Q: The target is a bacterial toxin, with this sequence: MRFNWNNEKNEKLKKTRGISFEDIVIAAENGNILDILENKSKEYKNQVILAVKFKNYIYAVPTVITENEFFLKTIFPSRKLTAKYLN

The starting minibinder is: NFLNELKELVKKDPEAGKEAALDFIESIFDSVPEPKGQRQYKKVAKEVERAFEKAGGDAEKAIKDIQKIIERADRIAEQLQDEQLDQFLDKKNQ

Computed backbone of the complex, before any changes:
Amino acid sequence: MRFNWNNEKNEKLKKTRGISFEDIVIAAENGNILDILENKSKEYKNQVILAVKFKNYIYAVPTVITENEFFLKTIFPSRKLTAKYLN
Amino acid sequence: NFLNELKELVKKDPEAGKEAALDFIESIFDSVPEPKGQRQYKKVAKEVERAFEKAGGDAEKAIKDIQKIIERADRIAEQLQDEQLDQFLDKKNQ
């Protein structure tokens, strides 16, 4: 399984949120993708949200899945997911 | 802290500070599903413009108002992000 992303988005995430898509790859390698949230409706076909542990907090990573690729769209911290997965 | 850097920039160069504030607001809404993200950015950007106009060169007044705008923008973005998450957490959609 391969990860990909928009490079300009990644640079903005680093600058404004202190987290990058590379951090998501490292988290995956270390077993810190705690859940892969799905919605079976046609509206969300091939879309998931990764629940990723990073620095003792949970980040949500909306992702488009193709046959061989996780395309990471963005990263945002989530109080809701942190309460769900780390409490 | 980026917000503290923004405050110092507004004091030094109000026009550059405004542009930095607008860029920061845009980054808050970049993770919100479209078209809602762009719609909210446009609304909040107008508030930022008006705050600088009302301050009339008073950097401390601009900074105080911009800080409140950013705090509200964060809450709005979190609400919209949570609505997206709820679509994936709702057992009816699984």
């Amino acid at each position: 399984m391969r990860f990909n992303w928009n490079n300009e988005k990644n640079e903005k995430l680093k600058k404004t949120r202190g987290i990058s898509f590379e951090d998501i790859v490292i988290a995956a390698e270390n077993g810190n993708i705690l859940d892969i949230l799905e919605n079976k409706s046609k509206e969300y076909k091939n879309q998931v949200i990764l629940a990723v542990k990073f620095k003792n907090y949970i980040y949500a990573v909306p992702t488009v899945i193709t046959e061989n690729e996780f395309f990471l769209k963005t990263i945002f911290p989530s109080r809701k997911l942190t309460a769900k997965y780390l409490n | 802290n980026f917000l503290n850097e923004l405050k110092e920039l507004v004091k030094k160069d109000p026009e550059a500070g405004k542009e930095a504030a607008l860029d920061f607001i845009e980054s808050i809404f970049d993770s919100v599903p479209e078209p809602k993200g762009q719609r909210q950015y446009k609304k909040v950007a107008k508030e930022v413009e008006r705050a600088f106009e009302k301050a009339g060169g008073d950097a401390e007044k601009a900074i105080k108002d911009i800080q409140k705008i950013i705090e509200r923008a964060d809450r709005i973005a979190e609400q919209l992000q949570d609505e997206q998450l709820d679509q994936f957490l709702d057992k009816k959609n699984q």

A: Every structure and binding outcome here is a computed prediction, not a measurement.

Q: Which binds more tightly, the Gln38Glu variant or the starting sequence?

A: The starting sequence is predicted to, and remains the parent sequence. Position 38, in binder helix 3, makes no steady target contact either way. Helix 2 loses salt bridges to target Lys12, so the effect seems indirect.

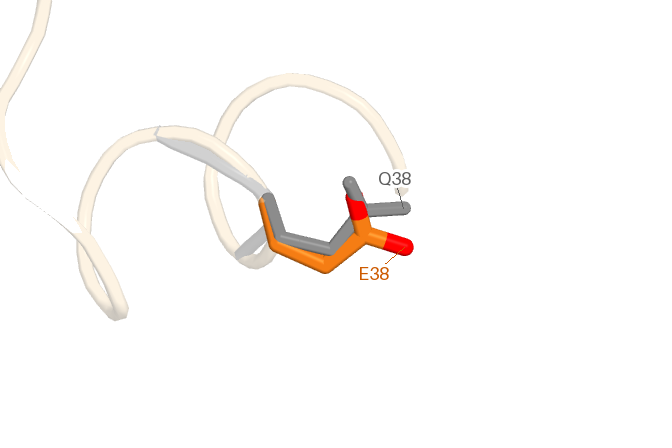
Gln38Glu, with the old binder overlaid on the new pose, shows the old side chain in gray and the new in orange; target residues, otherwise blue, are too distant to draw. In every panel, a dashed line is a polar contact in that particular model; the text counts only contacts that most of the models share.

Q: Is Glu26Arg good or bad for binding?

A: Bad, by prediction. Glu26, in binder helix 2, forms a salt bridge with target Lys12. Arginine finds no steady partner, probably because a positive charge suits this basic patch poorly.

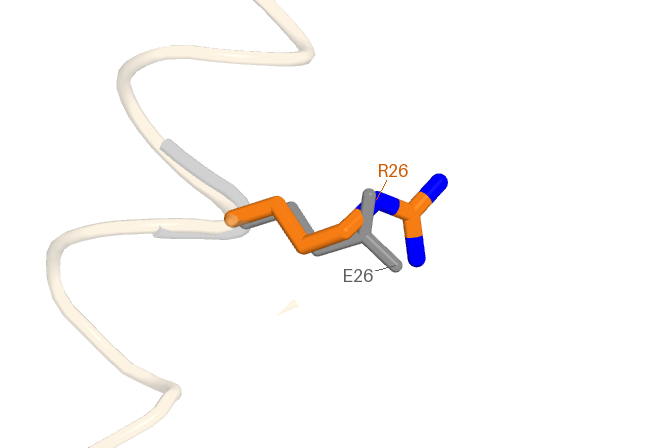
Glu26Arg is overlaid on the new pose, with no target residue close enough to draw.

Q: What happens to affinity with Asn93Arg?

A: Predicted affinity falls. The binder's loop residue Asn93 rests against target Asn39 and makes a backbone-to-backbone hydrogen bond with target Lys40. Arginine only grazes that lysine.

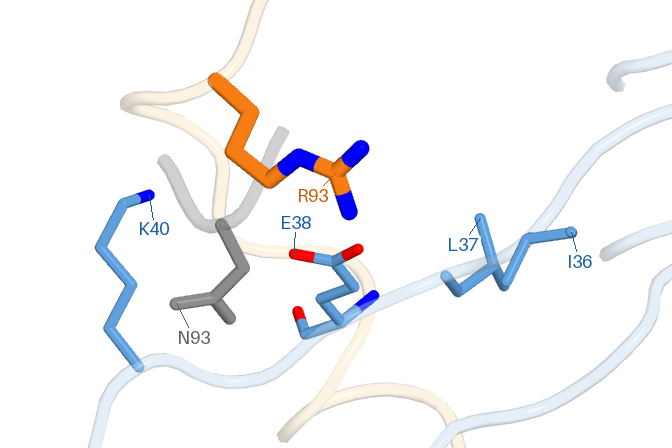
Asn93Arg is overlaid on the new pose beside target Ile36, Leu37, Glu38 and Lys40.

Q: Which binds more tightly, the Leu85Ile variant or the parent sequence?

A: Neither; they look equivalent in the model, and leucine stays. In binder helix 4, isoleucine still meets target Phe76 and Leu81, apparently enough hydrophobic contact despite losing target Ile49.

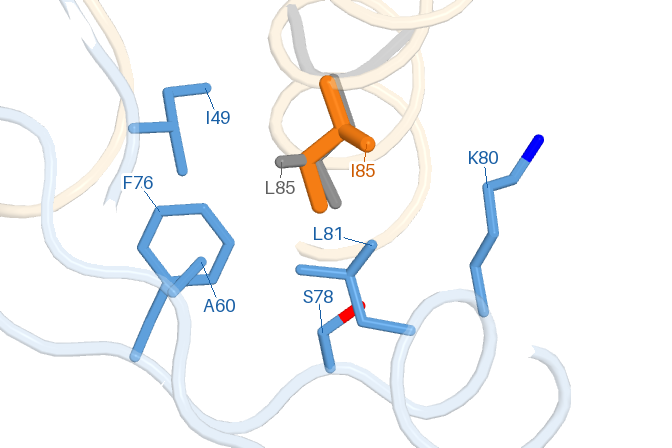
Leu85Ile is shown with target Ile49, Phe76, Leu81 and their neighbors.

Q: Good or bad for binding: Gln87Lys?

A: Good, by prediction, so it joins the parent sequence. This helix 4 position keeps its backbone hydrogen bond to target Asn39 and its packing against target Tyr44. Lysine adds a hydrogen bond to that tyrosine, which plausibly explains the gain.

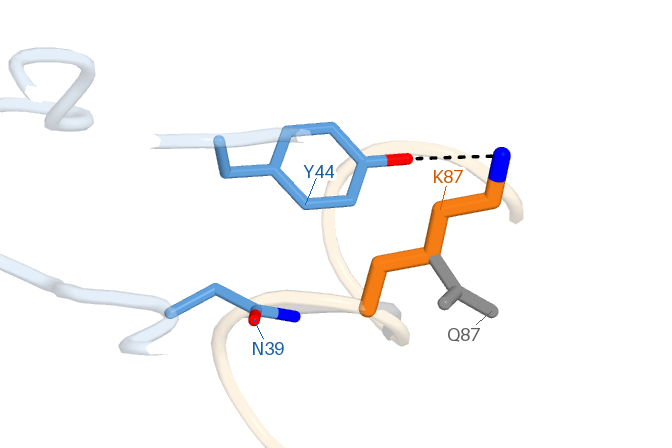
Gln87Lys is shown with target Asn39 and Tyr44.

Q: What does Ala20Leu do to affinity?

A: Modeled affinity falls sharply. Neither residue at this helix 2 position steadily touches the target, yet binder Lys87 loses its hydrogen bonds. The extra bulk may disturb how the binder's helices sit together.

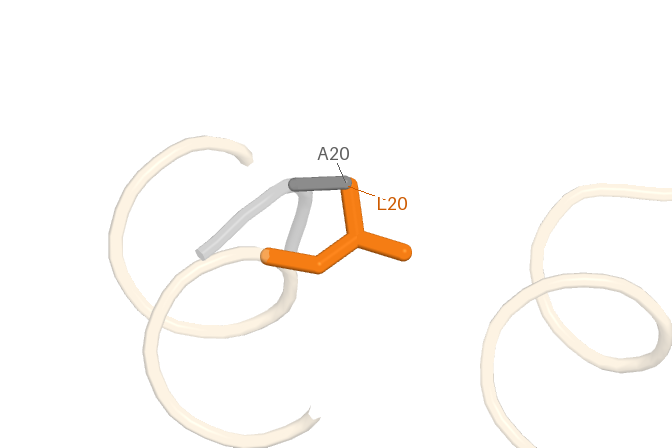
Ala20Leu is shown with no target residue close enough to draw.

Q: Which holds the target more tightly, Glu26Ile or the parent sequence?

A: The parent sequence, by a wide predicted margin. Isoleucine merely brushes target Lys12 and cannot form glutamate's salt bridge. Together with the arginine result, this suggests the negative charge matters.

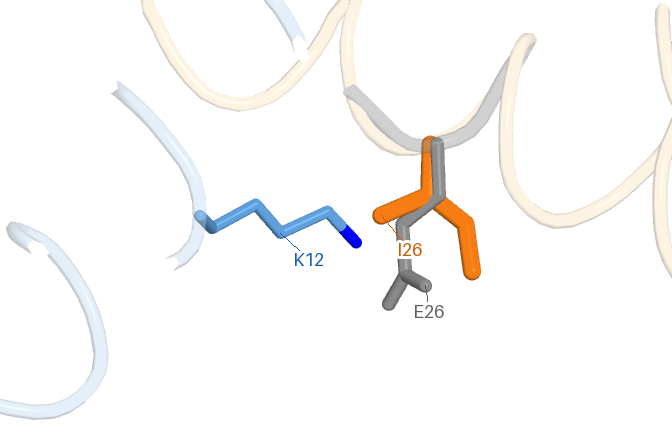
Glu26Ile is shown with target Lys12.

Q: Is Gln81Glu good or bad for binding?

A: Very bad, in the model. This helix 4 position keeps touching target Phe76 and gains a salt bridge with target Arg17. However, binder Ser27 and Ser31 lose hydrogen bonds to target Arg17 and Thr74, respectively, so the new pairing may come at helix 2's expense.

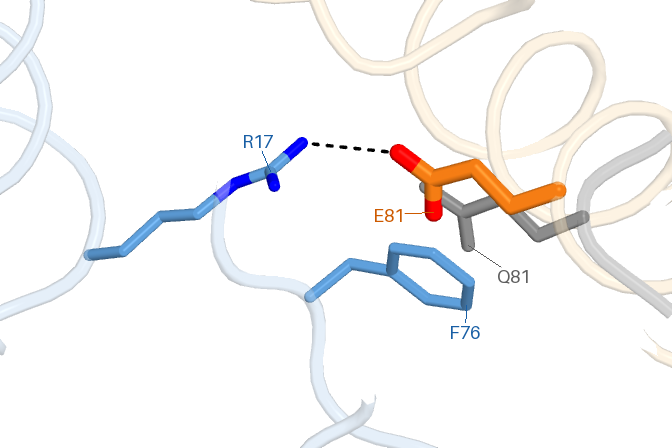
Gln81Glu is shown with target Arg17 and Phe76.

Q: What happens to affinity when Ser27Val is introduced?

A: Predicted affinity rises greatly, and the edit is carried forward. In helix 2, serine touches target Thr16 and has a backbone hydrogen bond to Arg17; valine instead lies against target Lys12 and Arg17, probably suiting their hydrocarbon stems. Binder Phe2 and Asp23 also gain packing, although binder Asp30 and Ser31 lose hydrogen bonds.

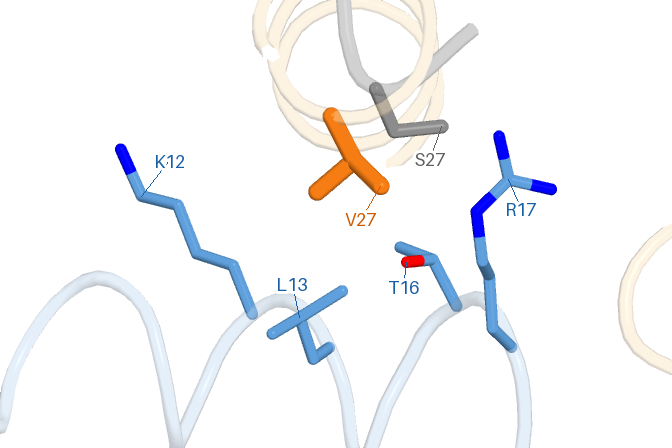
Ser27Val is shown with target Lys12, Leu13, Thr16 and Arg17.

Q: Which binds more tightly, the Asp82Gly variant or the parent sequence?

A: The parent sequence is predicted to, by far. Aspartate's packing against target Lys80 gives way to a backbone hydrogen bond, and binder Lys87 loses its bonds to target Asn39 and Tyr44. Flexible glycine may loosen helix 4.

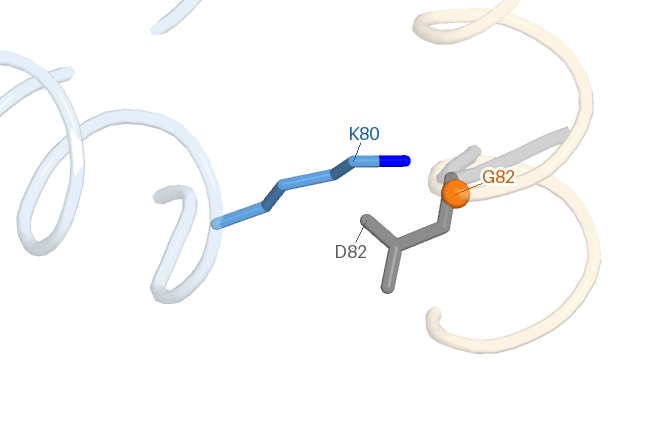
Asp82Gly is shown with target Lys80.

Q: Good or bad for binding: Asn93Gln?

A: Bad, as computed. Glutamine keeps the amide but loses the contacts with target Asn39 and Lys40, suggesting that even a slightly longer side chain fits poorly.

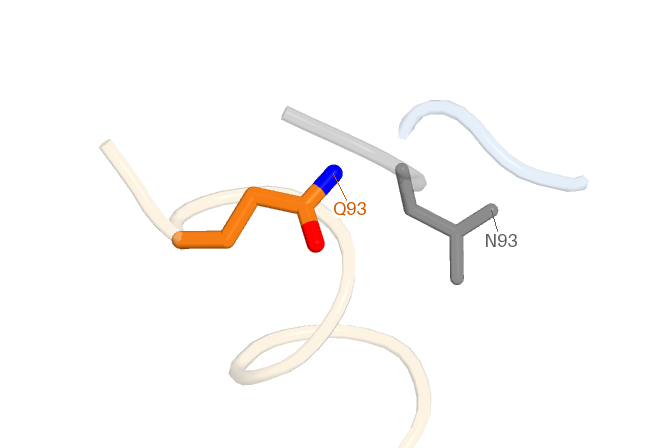
Asn93Gln is overlaid on the new pose, with no target residue close enough to draw.

Q: How does affinity respond to Asn93Trp?

A: It is predicted to fall. Tryptophan makes no steady target contact to replace asparagine's, and binder Lys87 lets go of target Asn39 and Tyr44. Size may again be the problem.

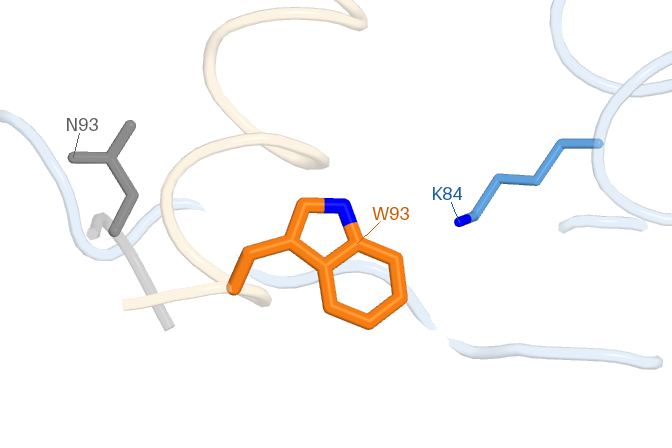
Asn93Trp is overlaid on the new pose beside target Lys84.

Q: Between Gln81Trp and the parent sequence, which binds more tightly?

A: The prediction strongly favors the parent sequence. Tryptophan reaches beyond target Phe76 to Ile49, Ala60 and Pro62, but binder Gln84 and Leu85 lose touch with target Ile49. The ring seems to displace its neighbors.

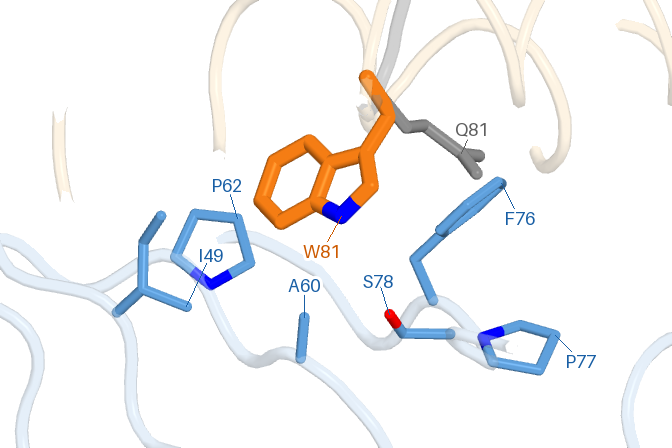
Gln81Trp is shown with target Ile49, Ala60, Pro62, Phe76, Pro77 and Ser78.

Q: Is Ser31Tyr good or bad for binding?

A: Very bad, by prediction. Serine, in helix 2, touches target Phe76, and tyrosine adds target Ile49 and Pro62. Meanwhile binder Gln84 loses target Ile49, so the ring may crowd a surface that helix 4 already uses.

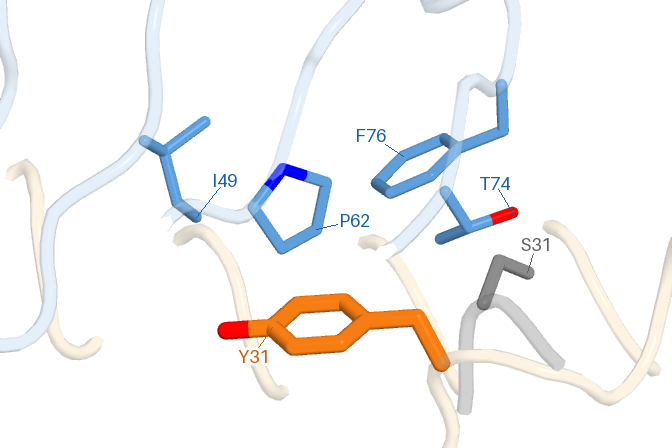
Ser31Tyr is shown with target Ile49, Pro62, Thr74 and Phe76.

Q: What happens to affinity with Gln81Val?

A: Computed affinity drops steeply. Valine still touches target Phe76, but binder Gln84 loses target Ile49 and binder Lys87 loses its hydrogen bonds. Branching near the backbone suits helices poorly and may unsettle helix 4.

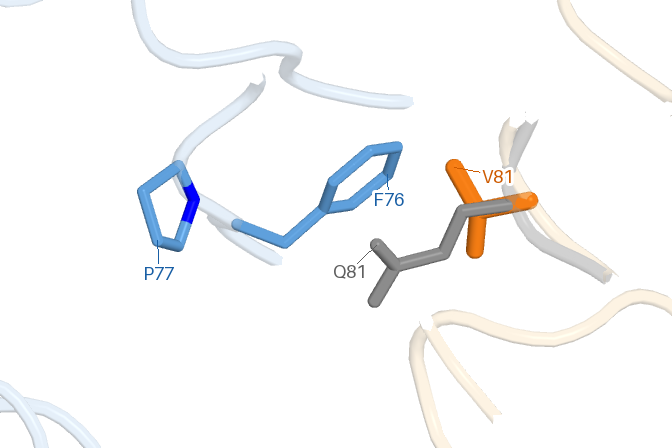
Gln81Val is shown with target Phe76 and Pro77.

Q: Which binds more tightly, the Phe24Asn variant or the parent sequence?

A: Neither; the predictions are about equal, and phenylalanine stays. Both residues reach target Thr16 from helix 2, so the aromatic ring appears dispensable.

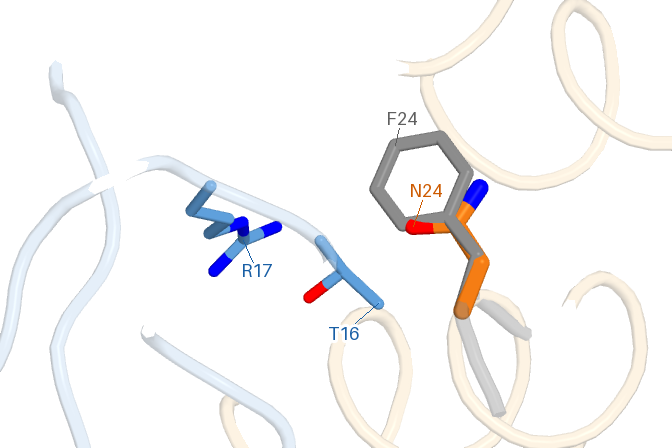
Phe24Asn is shown with target Thr16 and Arg17.

Q: Good or bad for binding: Leu85Met?

A: Very bad, in the model. Methionine keeps target Phe76 and Leu81 and loses Ile49, just as the tolerated isoleucine does. The difference may lie nearby, where binder Asp82, Gln84 and Lys87 lose contacts with target Lys80, Ile49 and Asn39, respectively.

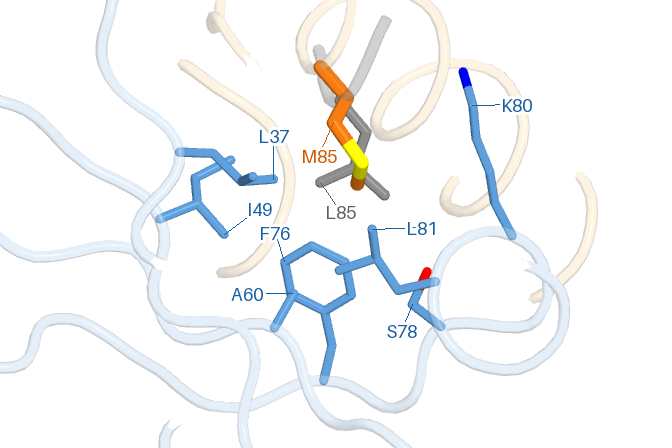
Leu85Met is shown with target Leu37, Ile49, Phe76, Leu81 and their neighbors.

Q: What does Val27Thr do to affinity?

A: Predicted affinity falls sharply. Threonine touches target Thr16 in place of Lys12 and Arg17, and binder Asp23 no longer nestles against target Lys12. Threonine has valine's shape but serine's hydroxyl, so nonpolar character seems to be what counts.

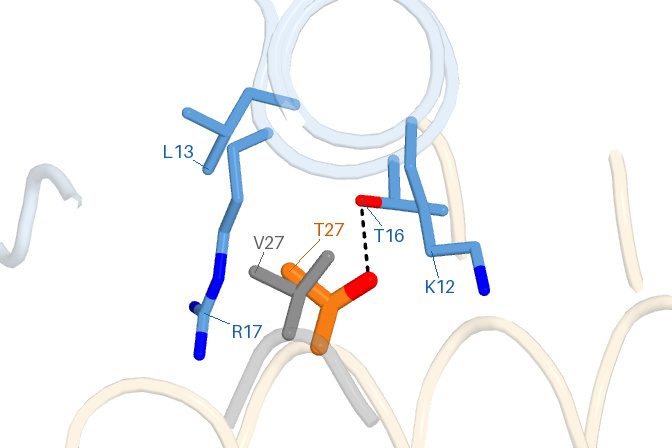
Val27Thr is shown with target Lys12, Leu13, Thr16 and Arg17.

Q: Which design is best overall?

A: The one carrying Gln87Lys and Ser27Val, predicted to bind far better than the start: NFLNELKELVKKDPEAGKEAALDFIEVIFDSVPEPKGQRQYKKVAKEVERAFEKAGGDAEKAIKDIQKIIERADRIAEQLQDEQLDKFLDKKNQ

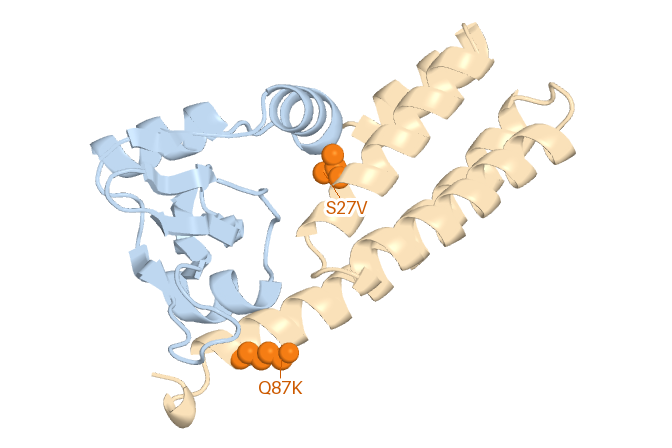
The final complex shows the target in pale blue and the binder in pale orange, with Val27 and Lys87 as orange spheres.

Q: What does this target want from a binder?

A: On binder helix 2, the predictions favor nonpolar Val27 among acidic residues: Asp23, Glu26 and Asp30 pair with the patch of target Lys9, Lys12 and Lys15. Position 31 fares better as a small serine than as tyrosine.

On helix 4, they favor leucine or isoleucine at 85, glutamine at 81, aspartate at 82 and lysine at 87, followed by asparagine at loop position 93. Binder Phe88 and Leu89 cover the surface around target Leu37, while binder Glu78 and Asp86 pair with target Arg79 and Lys80, though no variant tests these positions.

The predictions disfavor removing the charge at 26, a hydroxyl at 27, glycine at 82, methionine at 85, and added bulk at 20, 31, 81 or 93. Even a new salt bridge or a larger contact patch can lower predicted affinity when neighboring contacts are lost.